A glutamate stood out on the target, an LprI-like N-terminal domain-containing protein from Chromobacteriaceae: it met both a loop and a helix of the starting 93-residue minibinder. All structures and shifts in binding described here came from computation, and none was checked by experiment.

Target sequence: MMEKIWMAAAAACLSLAAVPAQSAGFNCAYAKLKVEKMICADAELSALDSELAKRFAAIQDETKGIDGDTGKRLDPYGKEQVRWLKEVRNKCEDALCVRDAYKKRLKYFGKLEKDLGL

Starting binder: PEALARVPFFGENSPSARAFREVIERHPELAEFFRSIKDLEPFPEDADAGEFAARQLAVLRERYAGVPLSPEEAEALRRRLARQFILIRWLLQ

Predicted complex (target, then binder):
């Protein structure tokens, strides 16, 4: 009675253990646009979006204000950000376009932060 | 208080906004300069906030030459002028 040696081939095919979900600067559970889904699926794009959201919040806080004559609330970079999302980022068809758009925007933010003394 | 009346207000709780308010409180005669900026001449479309701020700080220093400003006070005013340029340019669009 010959016993075959059982080689326990540990299945090497398991263990892409769940990578911690990298949250973008928005809640990915609510991603609806193709571009938002691309960002949520890509760790680099998610990290770029989180960085941009943080730096945008600081720029917006420094530049929003109240017109001293009228009492009107003004938020120029809030409006400019919405325009950039619609006219630049959301027109991207692939991840490379999105990455390039974010890196270019962050470079622009770097200039603006320097001018604002942030 | 009264020195800051009708001065355009930005970043109400930011360190930069606090620094600006402190400069005006120490030098209340400067407040009028910041009220007057709203009627500036048109800027080139490629105008830069840093270049605007530097130019306007030079005008302020000449107009108010009797007011000594520390380097820290001058920087607070420059940052305020950069913010004010951004708002004025947005309003004129």
């Amino acid at each position: 009675m010959m016993e075959k040696i059982w080689m326990a081939a540990a299945a090497a095919c398991l263990s892409l253990a769940a990578v911690p979900a990298q949250s973008a600067g928005f809640n990915c559970a609510y991603a609806k646009l193709k571009v938002e889904k691309m960002i949520c699926a890509d760790a680099e794009l998610s990290a770029l979006d989180s960085e941009l959201a943080k730096r945008f919040a600081a720029i917006q806080d420094e530049t929003k204000g109240i017109d001293g004559d009228t009492g009107k609330r003004l938020d120029p970079y809030g409006k400019e950000q919405v325009r950039w999302l619609k006219e630049v980022r959301n027109k991207c068809e692939d991840a490379l376009c999105v990455r390039d758009a974010y890196k270019k925007r962050l470079k622009y933010f770097g200039k603006l932060e320097k001018d604002l003394g942030l | 208080p009264e020195a800051l009346a009708r001065v355009p207000f930005f970043g109400e709780n930011s360190p930069s906004a606090r620094a600006f308010r402190e400069v005006i409180e120490r030098h209340p005669e400067l407040a009028e300069f910041f009220r007057s900026i709203k009627d500036l001449e048109p800027f080139p479309e490629d105008a830069d906030a840093g270049e605007f701020a530097a130019r306007q700080l030079a005008v302020l220093r000449e107009r108010y030459a009797g007011v000594p400003l520390s380097p820290e006070e001058a920087e607070a005013l420059r940052r305020r002028l950069a913010r004010q340029f951004i708002l004025i340019r947005w309003l004129l669009q």

That glutamate, Glu62, formed a hydrogen bond with binder Ser14 and a salt bridge with binder Arg83. The binder's N-terminal loop paired with the target backbone at Lys64 and Ile66, while its fourth helix laid Ile86, Leu87, Trp90 and Leu91 across a largely nonpolar surface that included target Leu74, Pro76 and Tyr77. Every substitution below was made in the binder.

The first variant, p.Phe9Gln, ranked lower than the start. Phe9, in the loop, had shared a backbone hydrogen bond with target Ile66. Glutamine has the same backbone groups, and the variant could not be placed reliably on the target, so the contacts left the loss unexplained.

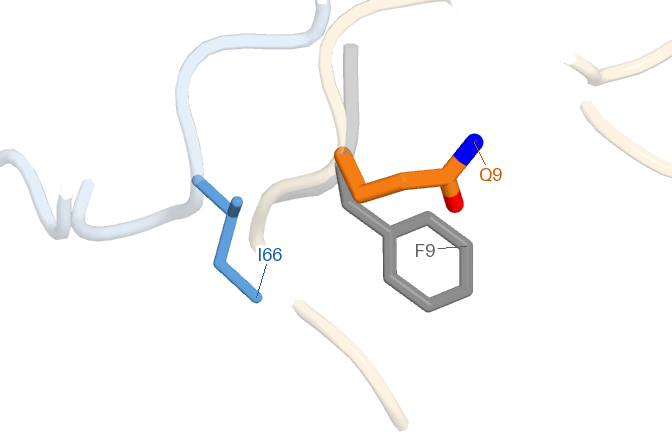
The p.Phe9Gln substitution beside target Ile66, with the old side chain gray, the new one orange and the target blue. Dashes in these pictures mark polar contacts in a single prediction; the text follows the consensus of the predictions, so the two can differ.

With p.Trp90Tyr, predicted binding was essentially unchanged. Both aromatic rings rested against target Pro76 and Lys79, and tyrosine added a hydrogen bond to Lys79. Such a bond competes with water, which may be why it brought no clear gain. Trp90 was kept.

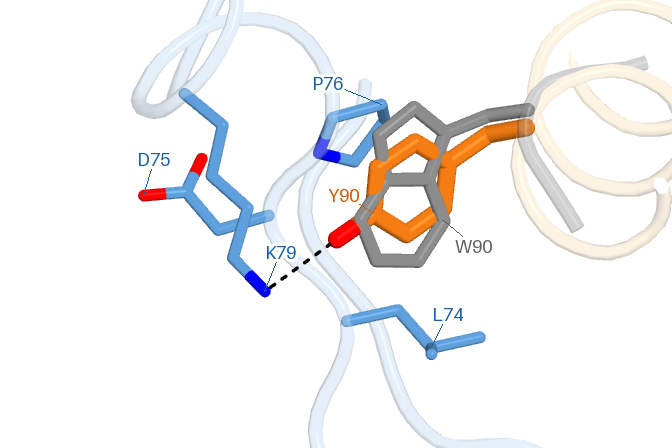
The p.Trp90Tyr substitution near target Pro76 and Lys79.

The p.Arg83Asp variant was predicted to bind more weakly. Arg83 had reached from helix 4 to pair with target Glu62 and lie against Leu116. No dependable pose emerged for aspartate, but a short, negative side chain would probably lose that reach and repel the glutamate.

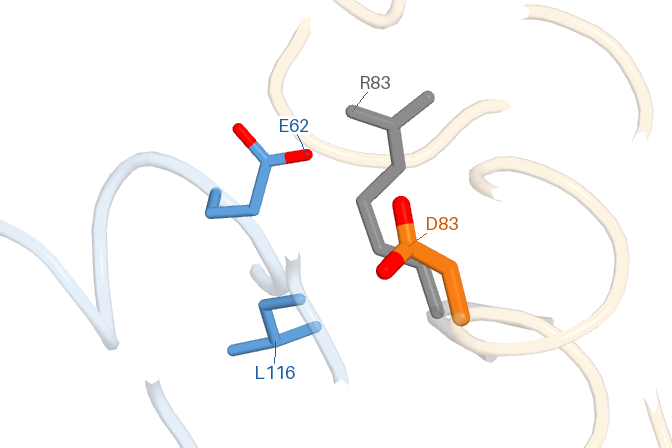
The p.Arg83Asp substitution with target Glu62 and Leu116.

Together, p.Val59Arg and p.Trp90Asp ranked about level with the start and were not retained. Val59, in helix 3, had no lasting target contact, whereas Trp90 had covered target Pro76 and Lys79. The result hinted that the large ring was dispensable, although the paired changes and an uncertain pose limited that inference.

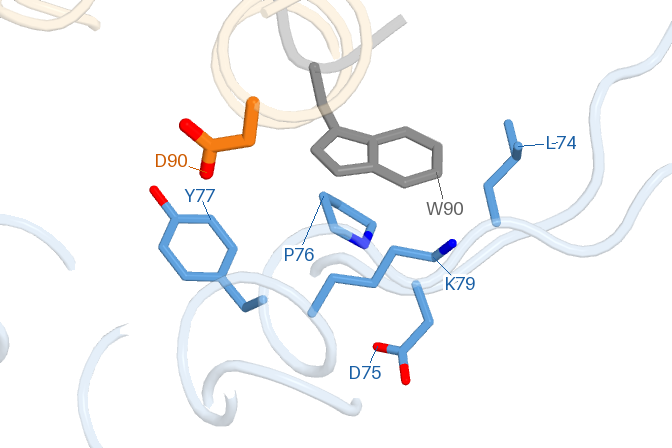
The p.Trp90Asp substitution, overlaid on the earlier pose, near target Pro76 and Lys79.

Combining p.Arg6Lys with p.Ile86Tyr reduced predicted binding. Arg6, in the loop, had formed a salt bridge with target Asp69, and Ile86 had nestled among target Tyr77, Leu112 and Leu116. Lysine's shorter reach or tyrosine's bulk could have been responsible, but the variant had no trustworthy pose and neither change was tested alone.

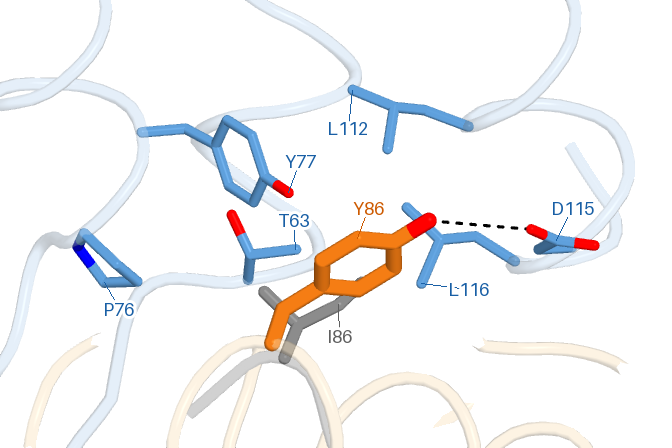
The p.Ile86Tyr substitution among target Tyr77, Leu112 and Leu116.

In helix 3, p.Gly50His made little difference to the ranking. Histidine, like glycine, only grazed target Asp115. Contacts shifted elsewhere, including loss of the salt bridge from binder Asp48 to target Lys111, and the start remained the running best.

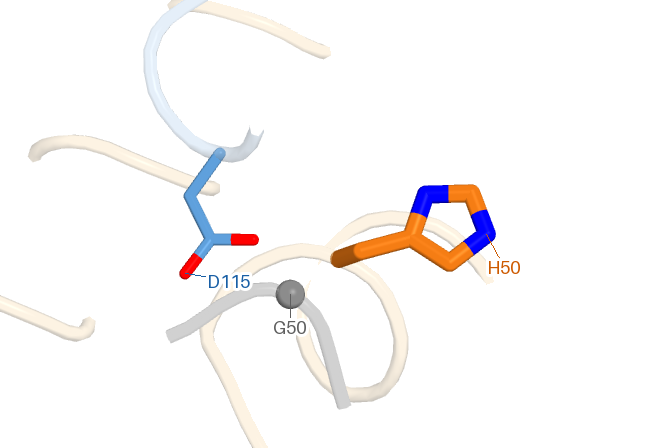
The p.Gly50His substitution beside target Asp115.

The loop substitution p.Gly11Asn improved predicted binding. Asparagine preserved glycine's backbone hydrogen bond with target Lys64 and added bonds to both the backbone and side chain of target Asp61. Its amide, able to donate and accept hydrogen bonds, plausibly outweighed the loss of the bond between binder Ser14 and target Glu62. This variant became the running best.

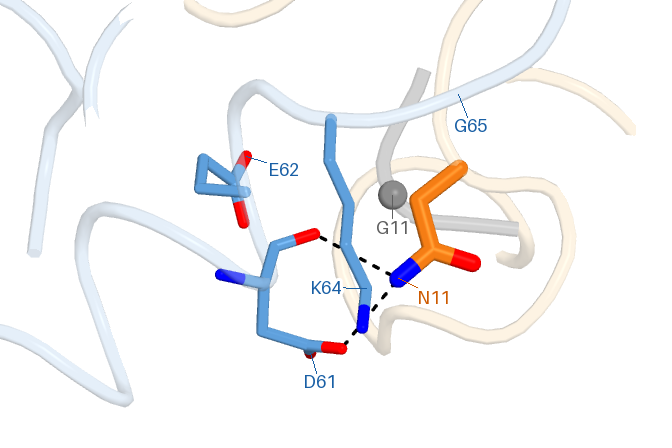
The p.Gly11Asn substitution with target Asp61, Glu62 and Lys64.

Against that design, p.Arg6Tyr ranked lower. Arg6 now only brushed target Asp69, and the tyrosine variant's placement was uncertain. A positive charge may have helped near this acidic loop even without a steady salt bridge.

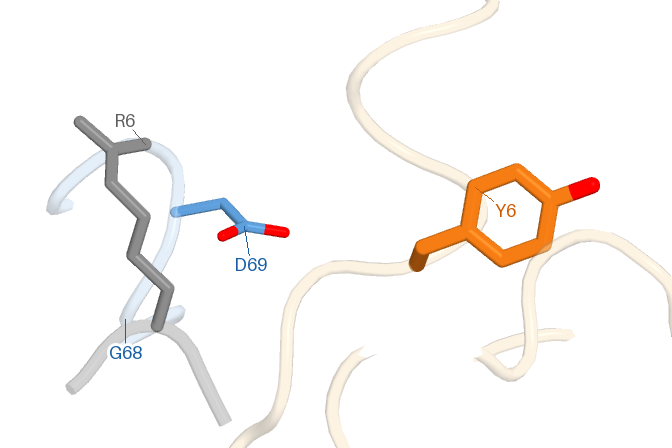
The p.Arg6Tyr substitution, overlaid on the earlier pose, near target Gly68 and Asp69.

Predicted binding was reduced by p.Arg83Asn. Arginine had again engaged target Glu62 and Leu116, while asparagine yielded no convincing complex. Because a neutral replacement also fared poorly, repulsion alone could not account for both results here; arginine's positive charge, length or both probably mattered.

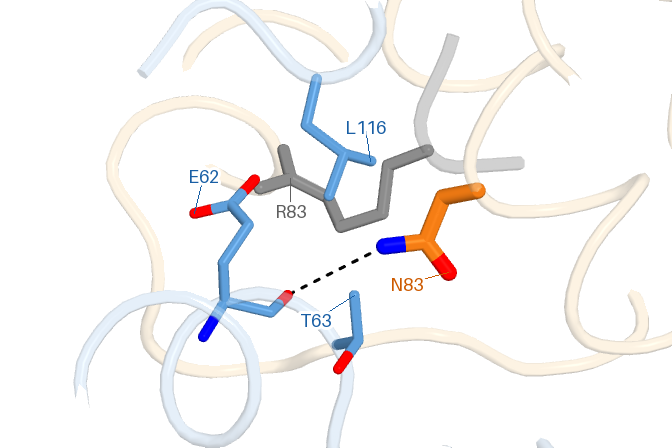
The p.Arg83Asn substitution with target Glu62, Thr63 and Leu116.

The variant carrying p.Arg6Val and p.Leu87Val was predicted to bind far more weakly. Arg6 had lain near target Asp69, and Leu87 against target Pro76. Valine removed a charge at one site and shortened a nonpolar side chain at the other. Either could have hurt, and the new contacts could not be assigned reliably.

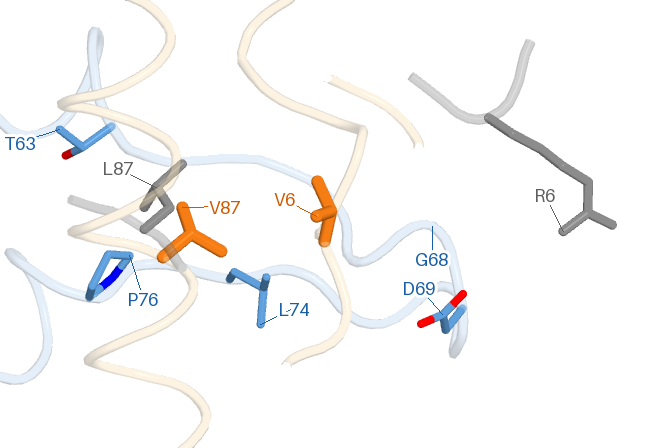
The p.Arg6Val and p.Leu87Val substitutions with target Asp69, Leu74 and Pro76.

Pairing p.Lys38Arg with p.Leu92Glu left predicted binding about the same. In helix 2, position 38 traded a salt bridge with target Asp69 for one with Asp67, consistent with either positive residue suiting this acidic stretch. Position 92 made no steady contact in either form, and binder Arg83 lost its salt bridge. Neither substitution was carried forward.

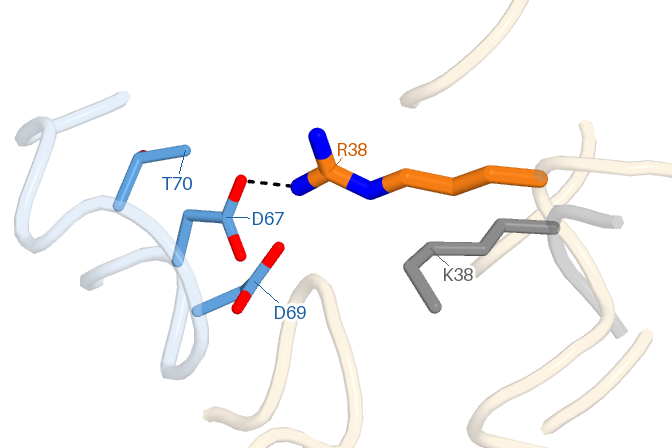
The p.Lys38Arg substitution near target Asp67 and Asp69.

With p.Arg78Lys, the design ranked far lower. Arg78, in helix 4, had only skimmed target Lys114, Asp115 and Gly117, and lysine gave no well-defined pose. Such light contacts did not explain so large a loss, though with charge conserved, arginine's longer reach or broader hydrogen-bonding group may have mattered.

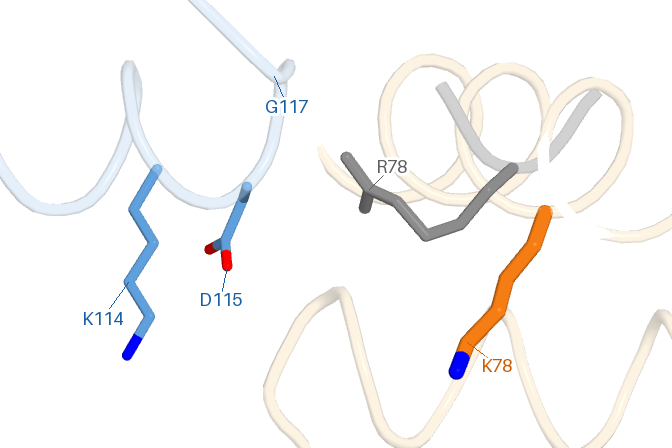
The p.Arg78Lys substitution near target Lys114, Asp115 and Gly117.

The p.Arg80Gln variant was predicted to bind more tightly. Neither residue at this helix 4 position held a steady contact with the target, so the benefit was presumably indirect. Gln80 joined Asn11 in the running best.

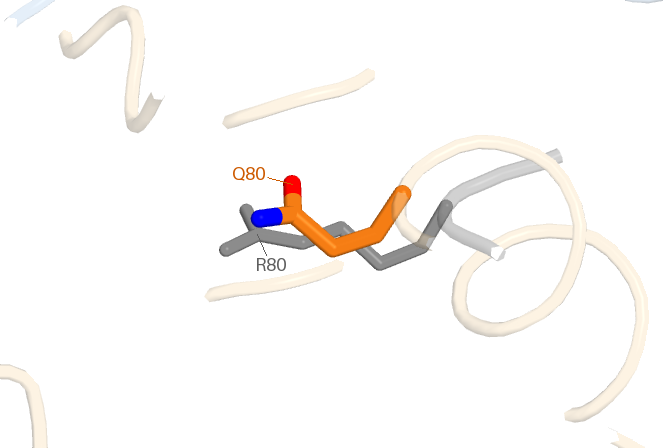
The p.Arg80Gln substitution, with no target residue close enough to draw.

Introducing p.Phe9Gln with p.Trp90Ala greatly improved predicted binding. Gln9 kept the backbone bond to target Ile66, while Ala90 retained only Pro76 of tryptophan's target partners, Leu74, Pro76 and Lys79. Binder Phe10 gained packing against target Lys64 and binder Arg79 against Leu116, and binder Ile86 exchanged target Leu116 for Thr63. A smaller residue at 90 may have let the interface settle differently. However, p.Phe9Gln had ranked lower alone in a different background, and alanine was never tested alone, so the credit belonged to the pair. Both entered the running best.

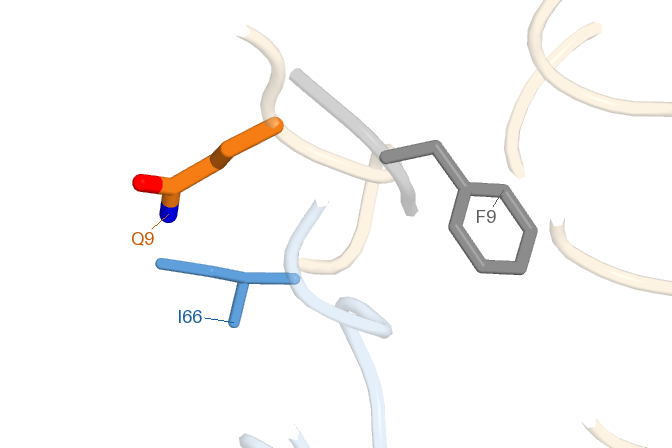
The p.Phe9Gln substitution beside target Ile66, with the old binder overlaid on the new pose.

The combination of p.Pro8Leu and p.Ala90Leu ranked much lower. Leu8 added a glancing contact with target Asp67 to proline's with Ile66 and Gly68, and Leu90 reached target Tyr77 as well as Pro76. Meanwhile, binder Phe10 lost its packing on target Lys64 and Gly65. Losing proline's rigidity or adding bulk at 90 may have unsettled the loop, despite the new contacts.

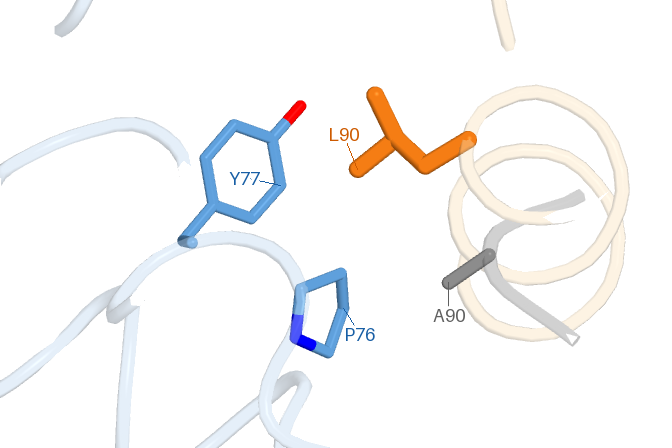
The p.Ala90Leu substitution with target Pro76 and Tyr77.

Predicted binding held roughly steady with p.Val7Leu, which was not kept. Both side chains made only marginal contact with target Gly68, suggesting that this loop position offered little surface for a larger residue to cover.

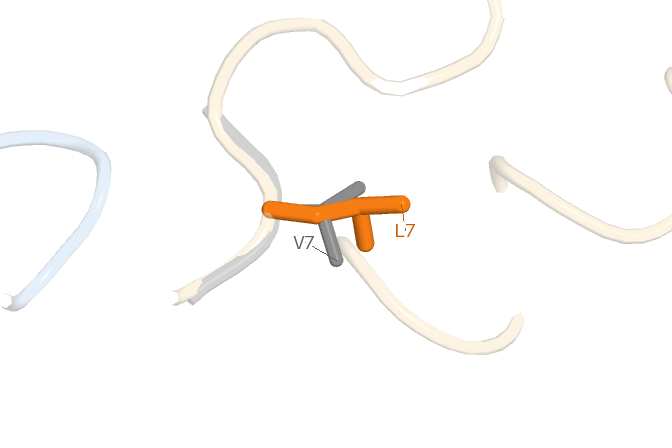
The p.Val7Leu substitution, with no target residue near enough to show.

The variant with p.Pro8Ile and p.Arg79Lys was predicted to bind more weakly. Ile8, like proline, touched the target only lightly. In helix 4, Arg79 had lain against target Leu116 and Gly117 and bonded to the latter's backbone; lysine kept only the Gly117 packing. That lost bond or a looser loop could have contributed, but the two substitutions were not separated.

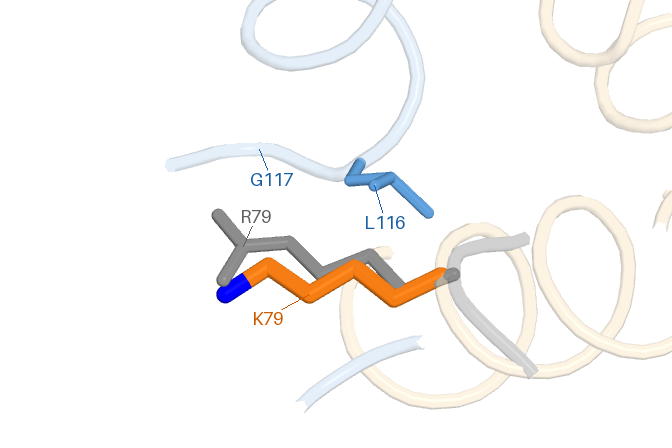
The p.Arg79Lys substitution beside target Leu116 and Gly117.

The best design overall carried p.Phe9Gln, p.Gly11Asn, p.Arg80Gln and p.Trp90Ala. It ranked far higher than the start, and its interface was modelled with confidence.

Final binder: PEALARVPQFNENSPSARAFREVIERHPELAEFFRSIKDLEPFPEDADAGEFAARQLAVLRERYAGVPLSPEEAEALRRQLARQFILIRALLQ

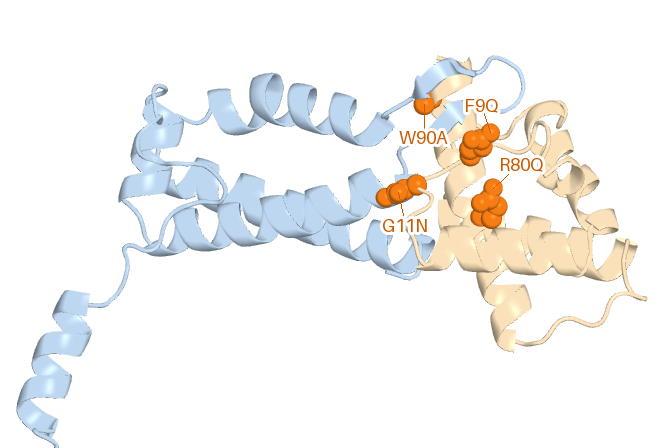
The final complex, with the target pale blue, the binder pale orange and side chains that differ from the start as orange spheres.

The predictions favored a binder whose loop paired with the backbone of target Ile66 through position 9 and set Phe10 against target Thr63 to Gly65. Asparagine was preferred to glycine at 11, although its bonds to target Asp61 did not persist in the final model. Positive side chains at binder positions 6 and 38 complemented target Asp69. On helix 4, the predictions favored arginine at 83 for target Glu62, and at 78 and probably 79, which in the final model bonded to the backbones of target Asp115 and Gly117. Glutamine was preferred at 80, outside the direct contacts.

Aliphatic side chains at binder positions 86, 87 and 91 covered the target surface around Leu74, Pro76 and Tyr77, and a small alanine at 90 did best in company with Gln9. The predictions argued against short polar or acidic residues at 83, lysine at 78 and loss of the charge at 6. Less certainly, because the evidence came from paired substitutions, they also disfavored replacing Pro8, enlarging Ile86 or shortening Leu87.